The target is a putative monooxygenase from Paracoccaceae; the sequence may be one domain of it.

Target: MALTILAQVRAVSGTEDQTRAEMTKLLAPTRAEAGCLFYDFYADNNDPCLFLFFEEWESRAHLEAHLQSPHLQACRAATADLGLTWVVNELSKVE

Starting design, an antibody Fv: VH: QVQLQESGGGLVQPRGSLKLSCAASGFTFSDYSMNWVRQAPGKGLEWVARIRKKLLNYATYYADSVRDRFTISRDDSQSMLYLQMNNLKTEDTGIYYCVRENKLGAMAYWGQGTTLTVSS VL: DIQLTQSPSSLAVSAGEKVTMNCKSSQNLDPSYFAVIKLAWYRQKPGQSPKLLIYWASNRASGVPDRFTGSGSGTDFTLTISSVQAEDLAVYYCKQSSKGNTFGGGTKLEIK

Structure prediction before any mutation:
């Protein structure tokens, strides 16, 4: 069944613009992937170092393919040395 | 070409102090995080301390075995990495390597090491 | 703290043979979502400084020959040398950086 993901990424102070620029590069190629239902990127209005991805995938297999995609691997390499931290939740909608 | 040259090792009595230095060349020093890694005689590798690059606000990290006794620091204008070691113990004896991370965060470039001996 | 246990502690093989050595972590190193497996392999030849061979469990560092392959996930990781050469005489260390930094105890490879 569909997977809903909320992924929070926190940048180190001073790296937020670079983090935003690199994460923004994911949007177009991810939205073009098979099984990507939506893939949206947000900046927190109060904390300039906090960003969130809100995403939905048709299946776990589609999410796993995304995690191995060339554009995700490129983003990992480009941001490997920025000290990013992540909190990721897999979610079920509550009525 | 990346070069790392450690210096300042020697013989020190227990509870003594010593400061190690590492001269770096061949790259923009402020762009890279740096580490000290040590190796006791005939033993394996042990990570000692890390200092992040300028972009990451020079944050520092220490192994539990050296916390509060050792201080890692850097001088980007001189391309120097330092390790101030206080209250030295015999178990601190070994070769100390200056290590530069690559841009993927791995310990890719190692110096030749400098030897510290802590003995009565 | 995360402990890494390497096995075997030593082994001897003939040139041209395939070698497999293991690194077991006391805690799961599997990444979630964006993160990478922070498991690396280093080679230390006699009298020399360590050299990075593998990062992120399976990626070869620049200049490392294709005969070196890293694999594994979770708690179990493997370094394989597909055709051992005389120059591969060394101690091999795994290292994790998921929580702190920890090296394994090493595997000594000898060539008969």
């Amino acid at each position: 069944m569909a997977l809903t993901i909320l992924a929070q990424v926190r940048a180190v102070s001073g790296t937020e613009d670079q983090t935003r620029a690199e994460m923004t590069k994911l949007l177009a190629p991810t939205r073009a992937e098979a099984g990507c239902l939506f893939y949206d990127f947000y900046a927190d209005n109060n904390d300039p170092c906090l960003f969130l991805f809100f995403e939905e995938w048709e299946s776990r297999a589609h999410l796993e393919a995304h995690l191995q995609s060339p554009h995700l691997q490129a983003c990992r390499a480009a941001t490997a040395d920025l000290g990013l931290t992540w909190v990721v939740n897999e979610l079920s909608k509550v009525e | 070409q990346v070069q790392l040259q450690e210096s300042g090792g020697g013989l020190v009595q227990p509870r003594g102090s010593l400061k190690l230095s590492c001269a770096a060349s061949g790259f923009t020093f402020s762009d890279y995080s740096m580490n000290w890694v040590r190796q006791a005689p005939g033993k394996g590798l042990e990570w000692v301390a890390r200092i992040r690059k300028k972009l990451l606000n020079y944050a520092t990290y220490y192994a539990d075995s050296v916390r509060d006794r050792f201080t890692i620091s850097r001088d980007d204008s001189q391309s120097m990495l330092y390790l101030q070691m206080n209250n030295l113990k015999t178990e601190d004896t070994g070769i100390y390597y200056c290590v530069r991370e690559n841009k993927l965060g791995a310990m890719a470039y190692w110096g030749q090491g400098t030897t510290l001996t802590v003995s009565s | 703290d995360i402990q890494l246990t390497q096995s075997p502690s030593s082994l001897a093989v003939s040139a041209g043979e395939k070698v497999t050595m293991n690194c077991k972590s006391s805690q799961n190193l599997d990444p979630s979502y964006f993160a990478v497996i922070k498991l690396a392999w280093y080679r230390q030849k006699p009298g020399q400084s360590p050299k990075l061979l593998i990062y992120w469990a399976s990626n070869r560092a620049s200049g490392v020959p294709d005969r070196f392959t890293g694999s594994g996930s979770g708690t179990d990781f493997t370094l394989t040398i597909s055709s051992v050469q005389a120059e591969d005489l060394a101690v091999y260390y795994c290292k994790q950086s998921s929580k702190g930094n920890t090296f394994g105890g090493g595997t000594k490879l000898e060539i008969k």

Every structure and every outcome described here is computed, not measured: plausible, but untested at the bench.

## Round 1: H:Lys103→Trp

The substitution is H:Lys103→Trp. H: marks the binder's heavy chain, L: its light chain, and residues without a prefix belong to the target; numbering runs sequentially along each chain. By the score, the variant is inferior to the starting design, which therefore stays the working design. Position 103 sits in CDR-H3, the heavy chain's third binding loop. Lysine grazes Ala77, Ala80 and Asp81, and tryptophan grazes the same three. Elsewhere, H:Leu56 loses its contact with Gly83. A possible reason is charge: lysine's positive charge suits a neighbourhood containing Asp81, and tryptophan has none to offer.

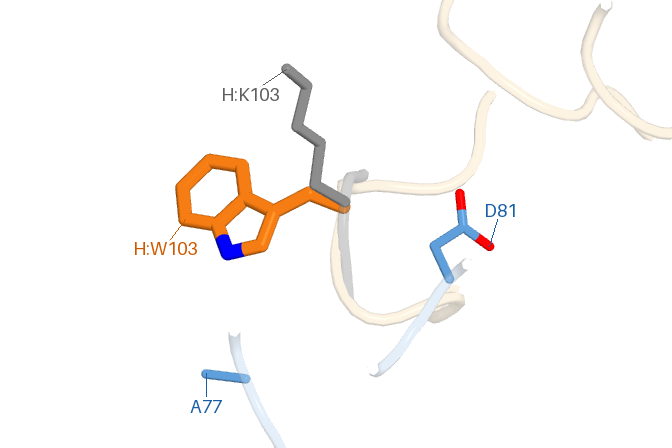
H:Lys103→Trp beside the target's Ala77 and Asp81, with the old side chain in gray, the new one in orange and target residues in blue. These views use one predicted model apiece and draw its polar contacts as dashes; a bond that most other predictions lack is treated as absent in the text.

## Round 2: L:Val36→Ile

Now comes L:Val36→Ile, in CDR-L1, the light chain's first binding loop. It scores level with the working design, which is kept. Valine lies against the target's Arg76, and isoleucine does the same. The neighbouring loop shifts a little, so that L:Trp56 also reaches Ala77. Isoleucine is only one carbon larger than valine and just as greasy, which probably explains why so little changes.

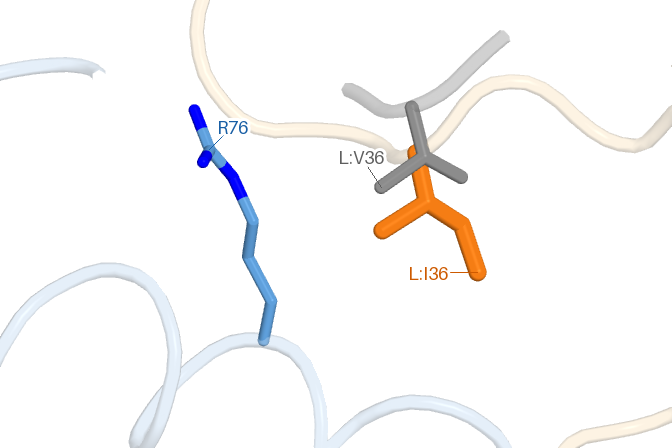
L:Val36→Ile next to the target's Arg76.

## Round 3: H:Leu55→Asn + L:Tyr33→Trp + L:Trp56→His

Three substitutions arrive together: H:Leu55→Asn in CDR-H2, L:Tyr33→Trp in CDR-L1 and L:Trp56→His in CDR-L2. The variant is far inferior by the score, and the working design stands.

Before the change, H:Leu55 covers Thr15, while L:Trp56 lies over Arg76 and Ala80. L:Tyr33 does the most: it nestles among Ile5, Ala7, Glu55, Leu67, Trp86 and Val88, hydrogen-bonds to Glu55, and hydrogen-bonds to Arg76 through its own backbone. Afterwards, the model cannot place any of the three new residues reliably, so there are no new contacts to compare. Replacing two large contact residues and a third at once may simply cost too much of the interface, but the round cannot say which substitution does the harm.

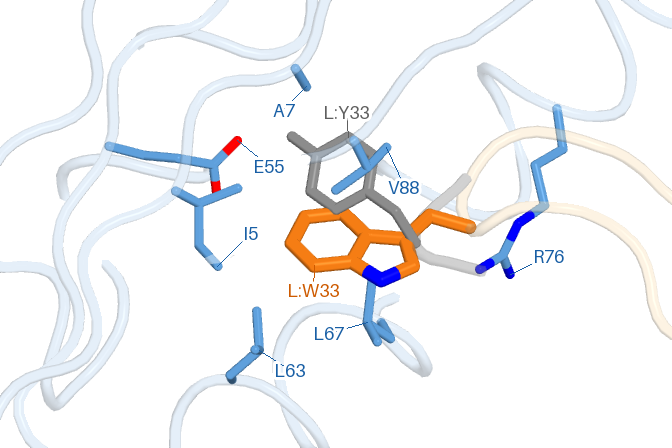
L:Tyr33→Trp among the target's Ile5, Ala7, Glu55, Leu63, Leu67, Arg76 and Val88.

## Round 4: L:Ala35→Leu

L:Ala35→Leu, again in CDR-L1, scores about the same as the working design and is not carried forward. The alanine is small and only brushes Arg76. Leucine extends far enough to rest on the target's Trp86, a greasy side chain meeting a large aromatic one. That looks like a favorable exchange, yet the score does not move, and the contacts do not explain why.

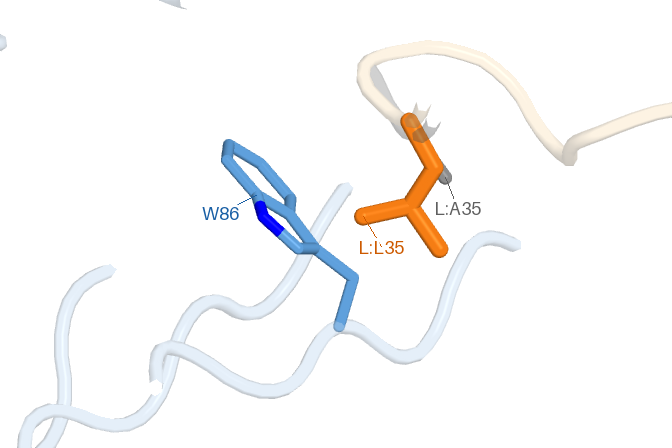
L:Ala35→Leu beside the target's Trp86.

## Round 5: L:Tyr33→His

L:Tyr33→His revisits a position from Round 3, this time alone. The result is level with the working design, and tyrosine is retained. Histidine gives up the contacts with Ala7, Glu55 and Trp86, along with the hydrogen bond to Glu55. It keeps Ile5, Leu67 and Val88, and its backbone still hydrogen-bonds to Arg76. Judged by contacts alone, a drop would be no surprise. Perhaps a smaller ring that is still aromatic and polar is enough here.

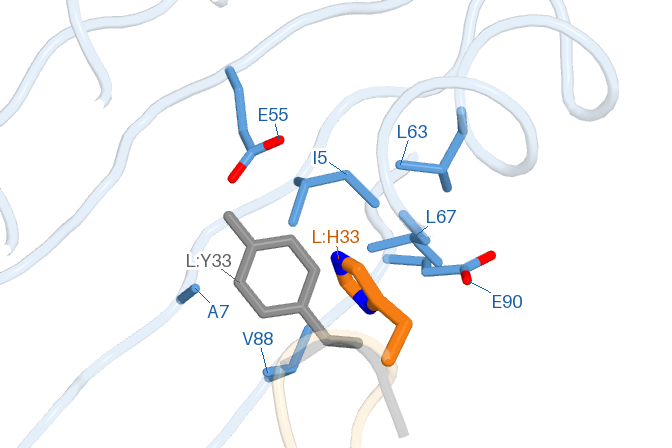
L:Tyr33→His with the target's Ile5, Ala7, Glu55, Leu63, Leu67, Val88 and Glu90.

## Round 6: L:Phe34→Asp

Next door in CDR-L1, the substitution is L:Phe34→Asp. It scores far below the working design, which is unchanged. Phenylalanine fills a patch formed by Met23, Leu72, Cys75, Arg76 and Trp86, and its backbone hydrogen-bonds to Arg76. Aspartate keeps only the contact with Trp86 and loses the backbone bond as well. Farther off, L:Tyr33 gains Leu63, while H:Arg52 loses its salt bridge with Asp81. The likely reason is that a small, charged side chain is a poor substitute for a greasy ring in a largely nonpolar patch.

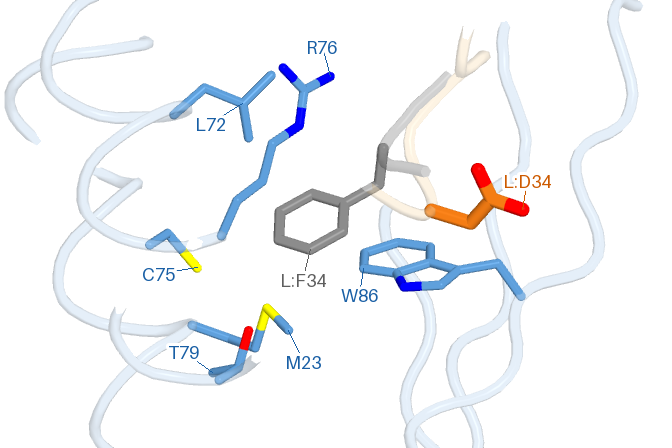
L:Phe34→Asp facing the target's Met23, Leu72, Cys75, Arg76, Thr79 and Trp86.

## Round 7: H:Gly105→Ala

Back in CDR-H3, H:Gly105→Ala is superior by the score, so alanine joins the working design. Glycine has no lasting contact with the target; alanine rests against Asp81. The surroundings change too: H:Arg52 loses its salt bridge with Asp81, H:Leu56 lets go of Gly83, and H:Glu101 no longer sits uncomfortably close to Asp81, which carries the same negative charge. The added methyl group may help by touching the target where glycine has nothing to offer.

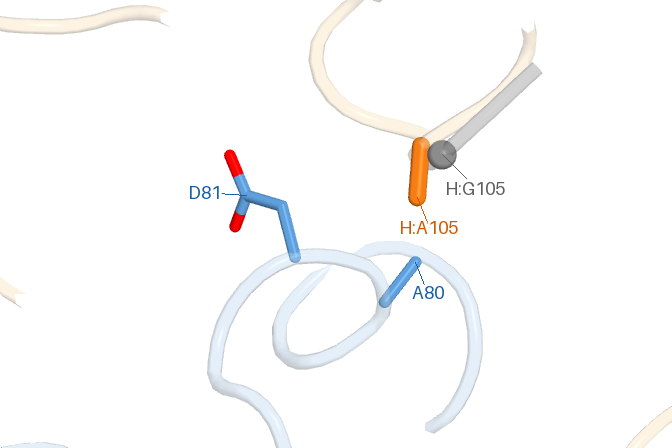
H:Gly105→Ala near the target's Ala80 and Asp81.

## Round 8: L:Ala35→Glu

L:Ala35→Glu returns to the position from Round 4. It scores above the working design, so the glutamate is kept alongside H:Ala105. Where alanine only brushes Arg76, glutamate lies along Trp86. L:Ser32, meanwhile, loosens its hold on Val88. The contacts do not account for the gain: leucine reached the same tryptophan without any benefit, though in the earlier background, and no salt bridge to a target residue appears for the new acid.

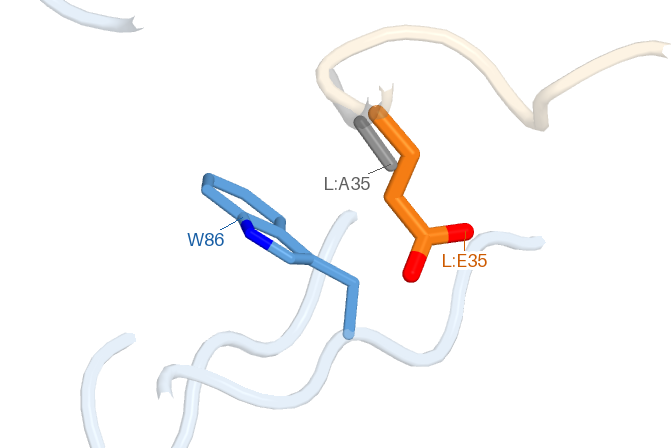
L:Ala35→Glu beside the target's Trp86.

## Round 9: H:Leu56→Arg + H:Leu104→Ile + L:Ser32→Asp

This round combines H:Leu56→Arg in CDR-H2, H:Leu104→Ile in CDR-H3 and L:Ser32→Asp in CDR-L1. The trio is far inferior to the working design, and none of it is kept.

H:Leu56 sits against Val12 and Leu82; arginine holds on to Leu82 but loses Val12. At 104, isoleucine keeps leucine's contacts with Ala77 and Ala80. L:Ser32 only skims Val88, and aspartate touches nothing steadily. A charged arginine in a greasy spot is a plausible culprit, but with three substitutions made at once that remains a suspicion.

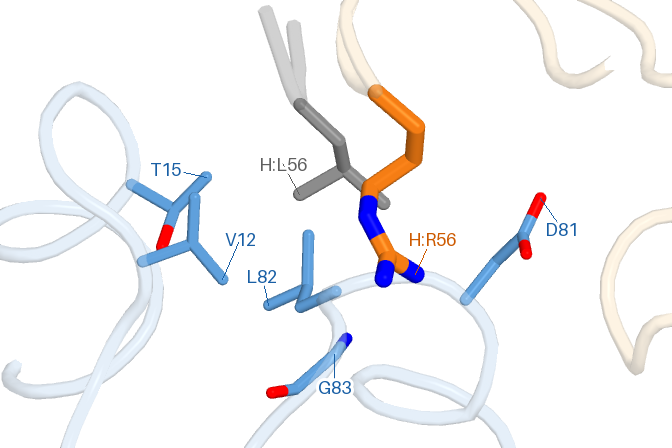
H:Leu56→Arg around the target's Val12, Thr15, Asp81, Leu82 and Gly83.

## Round 10: H:Arg52→Val + L:Ser32→Phe + L:Glu35→Tyr

Another trio: H:Arg52→Val in CDR-H2, with L:Ser32→Phe and L:Glu35→Tyr in CDR-L1. Together they score about level with the working design, which stays put.

H:Arg52, by now only grazing Asp81 and Gly83, gives way to a valine that touches nothing steadily. L:Phe32 settles on Val88, where serine merely skimmed it. L:Tyr35 stays on Trp86, as glutamate did, and its side chain adds a hydrogen bond to that residue's backbone. Gains on the light chain may be offsetting a loss on the heavy chain, but the combination cannot separate them.

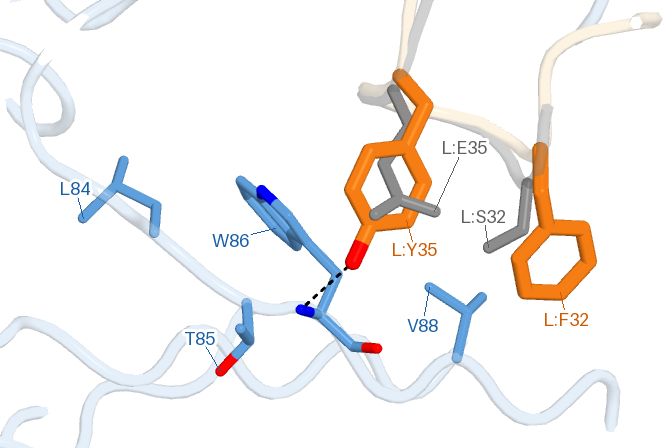
L:Glu35→Tyr and L:Ser32→Phe near the target's Leu84, Thr85, Trp86 and Val88.

## Round 11: L:Phe34→Ser

L:Phe34→Ser tests the phenylalanine again. By the score it is inferior to the working design, so phenylalanine remains. Serine preserves the backbone hydrogen bond to Arg76 and still touches Trp86, but side-chain contact with Met23, Leu72, Cys75 and Arg76 disappears. L:Trp56 gains Ala80 in the meantime. Serine is probably too small and too polar to fill the space that the aromatic ring occupies, even with the backbone bond intact.

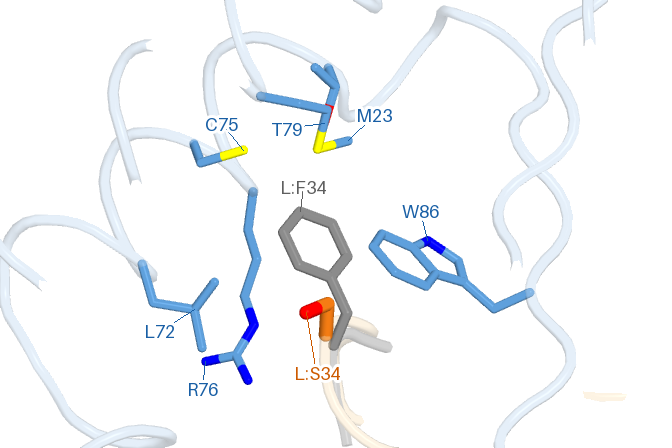
L:Phe34→Ser facing the target's Met23, Leu72, Cys75, Arg76, Thr79 and Trp86.

## Round 12: L:Ser32→Tyr

L:Ser32→Tyr, made alone, is on a par with the working design, and serine stays. The contacts change more than the score does. Serine skims Val88; tyrosine spreads over Trp86, Val87 and Val88, and its side chain hydrogen-bonds to the backbone of Val88. Why so much new contact brings no predicted gain is not evident from the contacts.

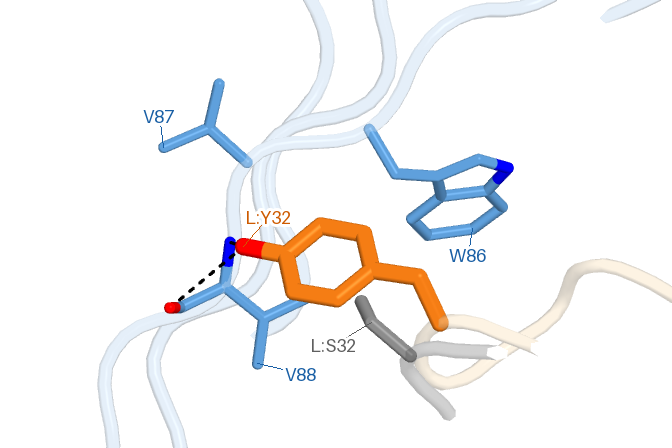
L:Ser32→Tyr along the target's Trp86, Val87 and Val88.

## Round 13: L:Asn101→Tyr

L:Asn101→Tyr moves to CDR-L3, the light chain's third binding loop. It makes no real difference to the score, and asparagine is kept. Neither residue has a steady contact with the target. The likely reading is simple: at a position this far from the target, even a large aromatic side chain has nothing to hold.

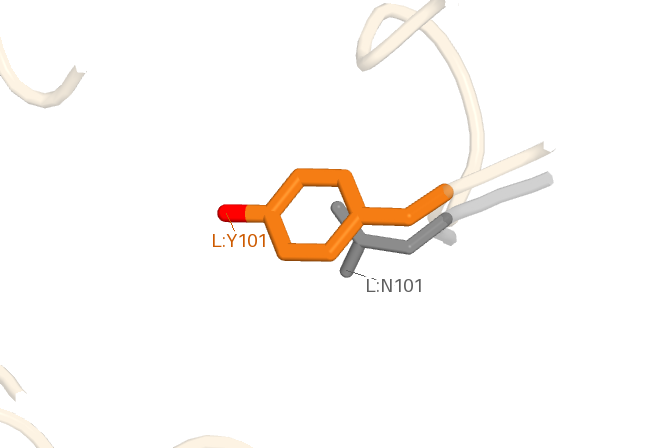
L:Asn101→Tyr, with no target residue close enough to be drawn.

## Round 14: H:Leu56→Ile

H:Leu56→Ile revisits the CDR-H2 position from Round 9. The variant scores neither clearly above nor clearly below the working design, and leucine stays. Both side chains rest on Val12 and Leu82. Nearby, the side chain of H:Arg52 gains a hydrogen bond to the backbone of Asp81. Leucine and isoleucine are equal in size and similarly greasy, which fits the flat result.

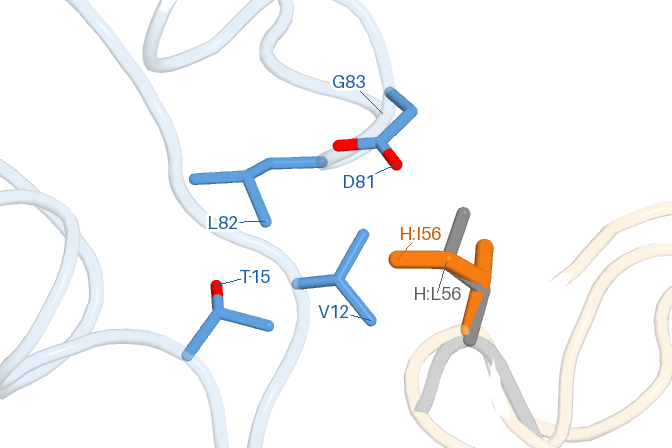
H:Leu56→Ile around the target's Val12, Thr15, Asp81, Leu82 and Gly83.

## Round 15: H:Ala106→Asn + L:Pro31→Gly + L:Ser32→Tyr

The three substitutions here are H:Ala106→Asn in CDR-H3, with L:Pro31→Gly and L:Ser32→Tyr in CDR-L1. The combination is superior by the score and becomes the working design.

Positions H:106 and L:31 have no steady target contact before or after. L:Tyr32 rests on Val88 and hydrogen-bonds to Glu90, a different arrangement from Round 12, and L:Trp56 gains Ala80. Since the tyrosine alone was level, the gain seems to need at least one of its partners. Glycine is more flexible than proline and might let the loop adjust, but neither partner is tested alone.

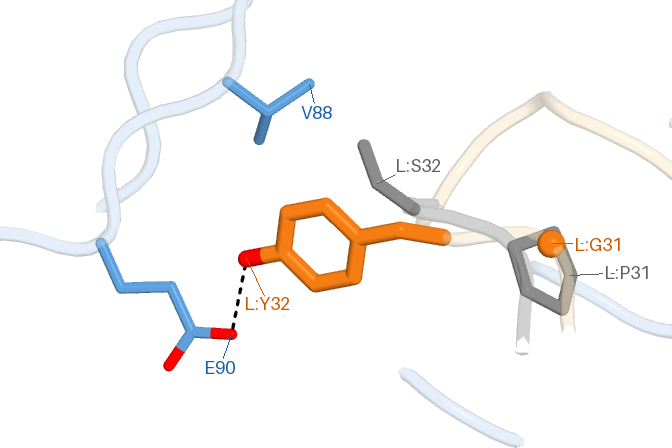
L:Ser32→Tyr and L:Pro31→Gly near the target's Val88 and Glu90.

## The final design

The working design after Round 15 is the best overall, and it scores far above the start. It carries H:Gly105→Ala, H:Ala106→Asn, L:Pro31→Gly, L:Ser32→Tyr and L:Ala35→Glu.

Final design: VH: QVQLQESGGGLVQPRGSLKLSCAASGFTFSDYSMNWVRQAPGKGLEWVARIRKKLLNYATYYADSVRDRFTISRDDSQSMLYLQMNNLKTEDTGIYYCVRENKLANMAYWGQGTTLTVSS VL: DIQLTQSPSSLAVSAGEKVTMNCKSSQNLDGYYFEVIKLAWYRQKPGQSPKLLIYWASNRASGVPDRFTGSGSGTDFTLTISSVQAEDLAVYYCKQSSKGNTFGGGTKLEIK

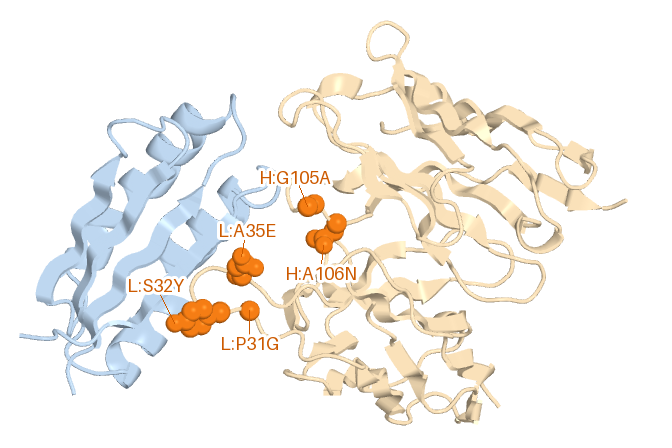
The whole final complex, with the target in pale blue, the binder in pale orange and the side chains that differ from the start as orange spheres.

## What this target wants from a binder

The predictions favor a light-chain CDR-L1 that fills the target's greasy patch. L:34 is the clearest case: keep phenylalanine, because serine is worse and aspartate far worse. At L:33, tyrosine and histidine score alike; tryptophan appears only in a failed trio, so it is unproven rather than excluded. L:35 favors glutamate over alanine, for reasons the contacts do not show. L:36 accepts valine or isoleucine. Tyrosine at L:32 helps only in company.

On the heavy chain, H:56 wants a greasy side chain, leucine or isoleucine; arginine there is suspect, though never tested alone. Around Asp81, alanine at H:105 is favored over glycine, and lysine at H:103 over tryptophan. H:Lys53 keeps a salt bridge to Asp81 in the final model, but is never varied.

What to avoid is a small polar or charged residue in place of L:Phe34, and any assumption that more contact means a better score.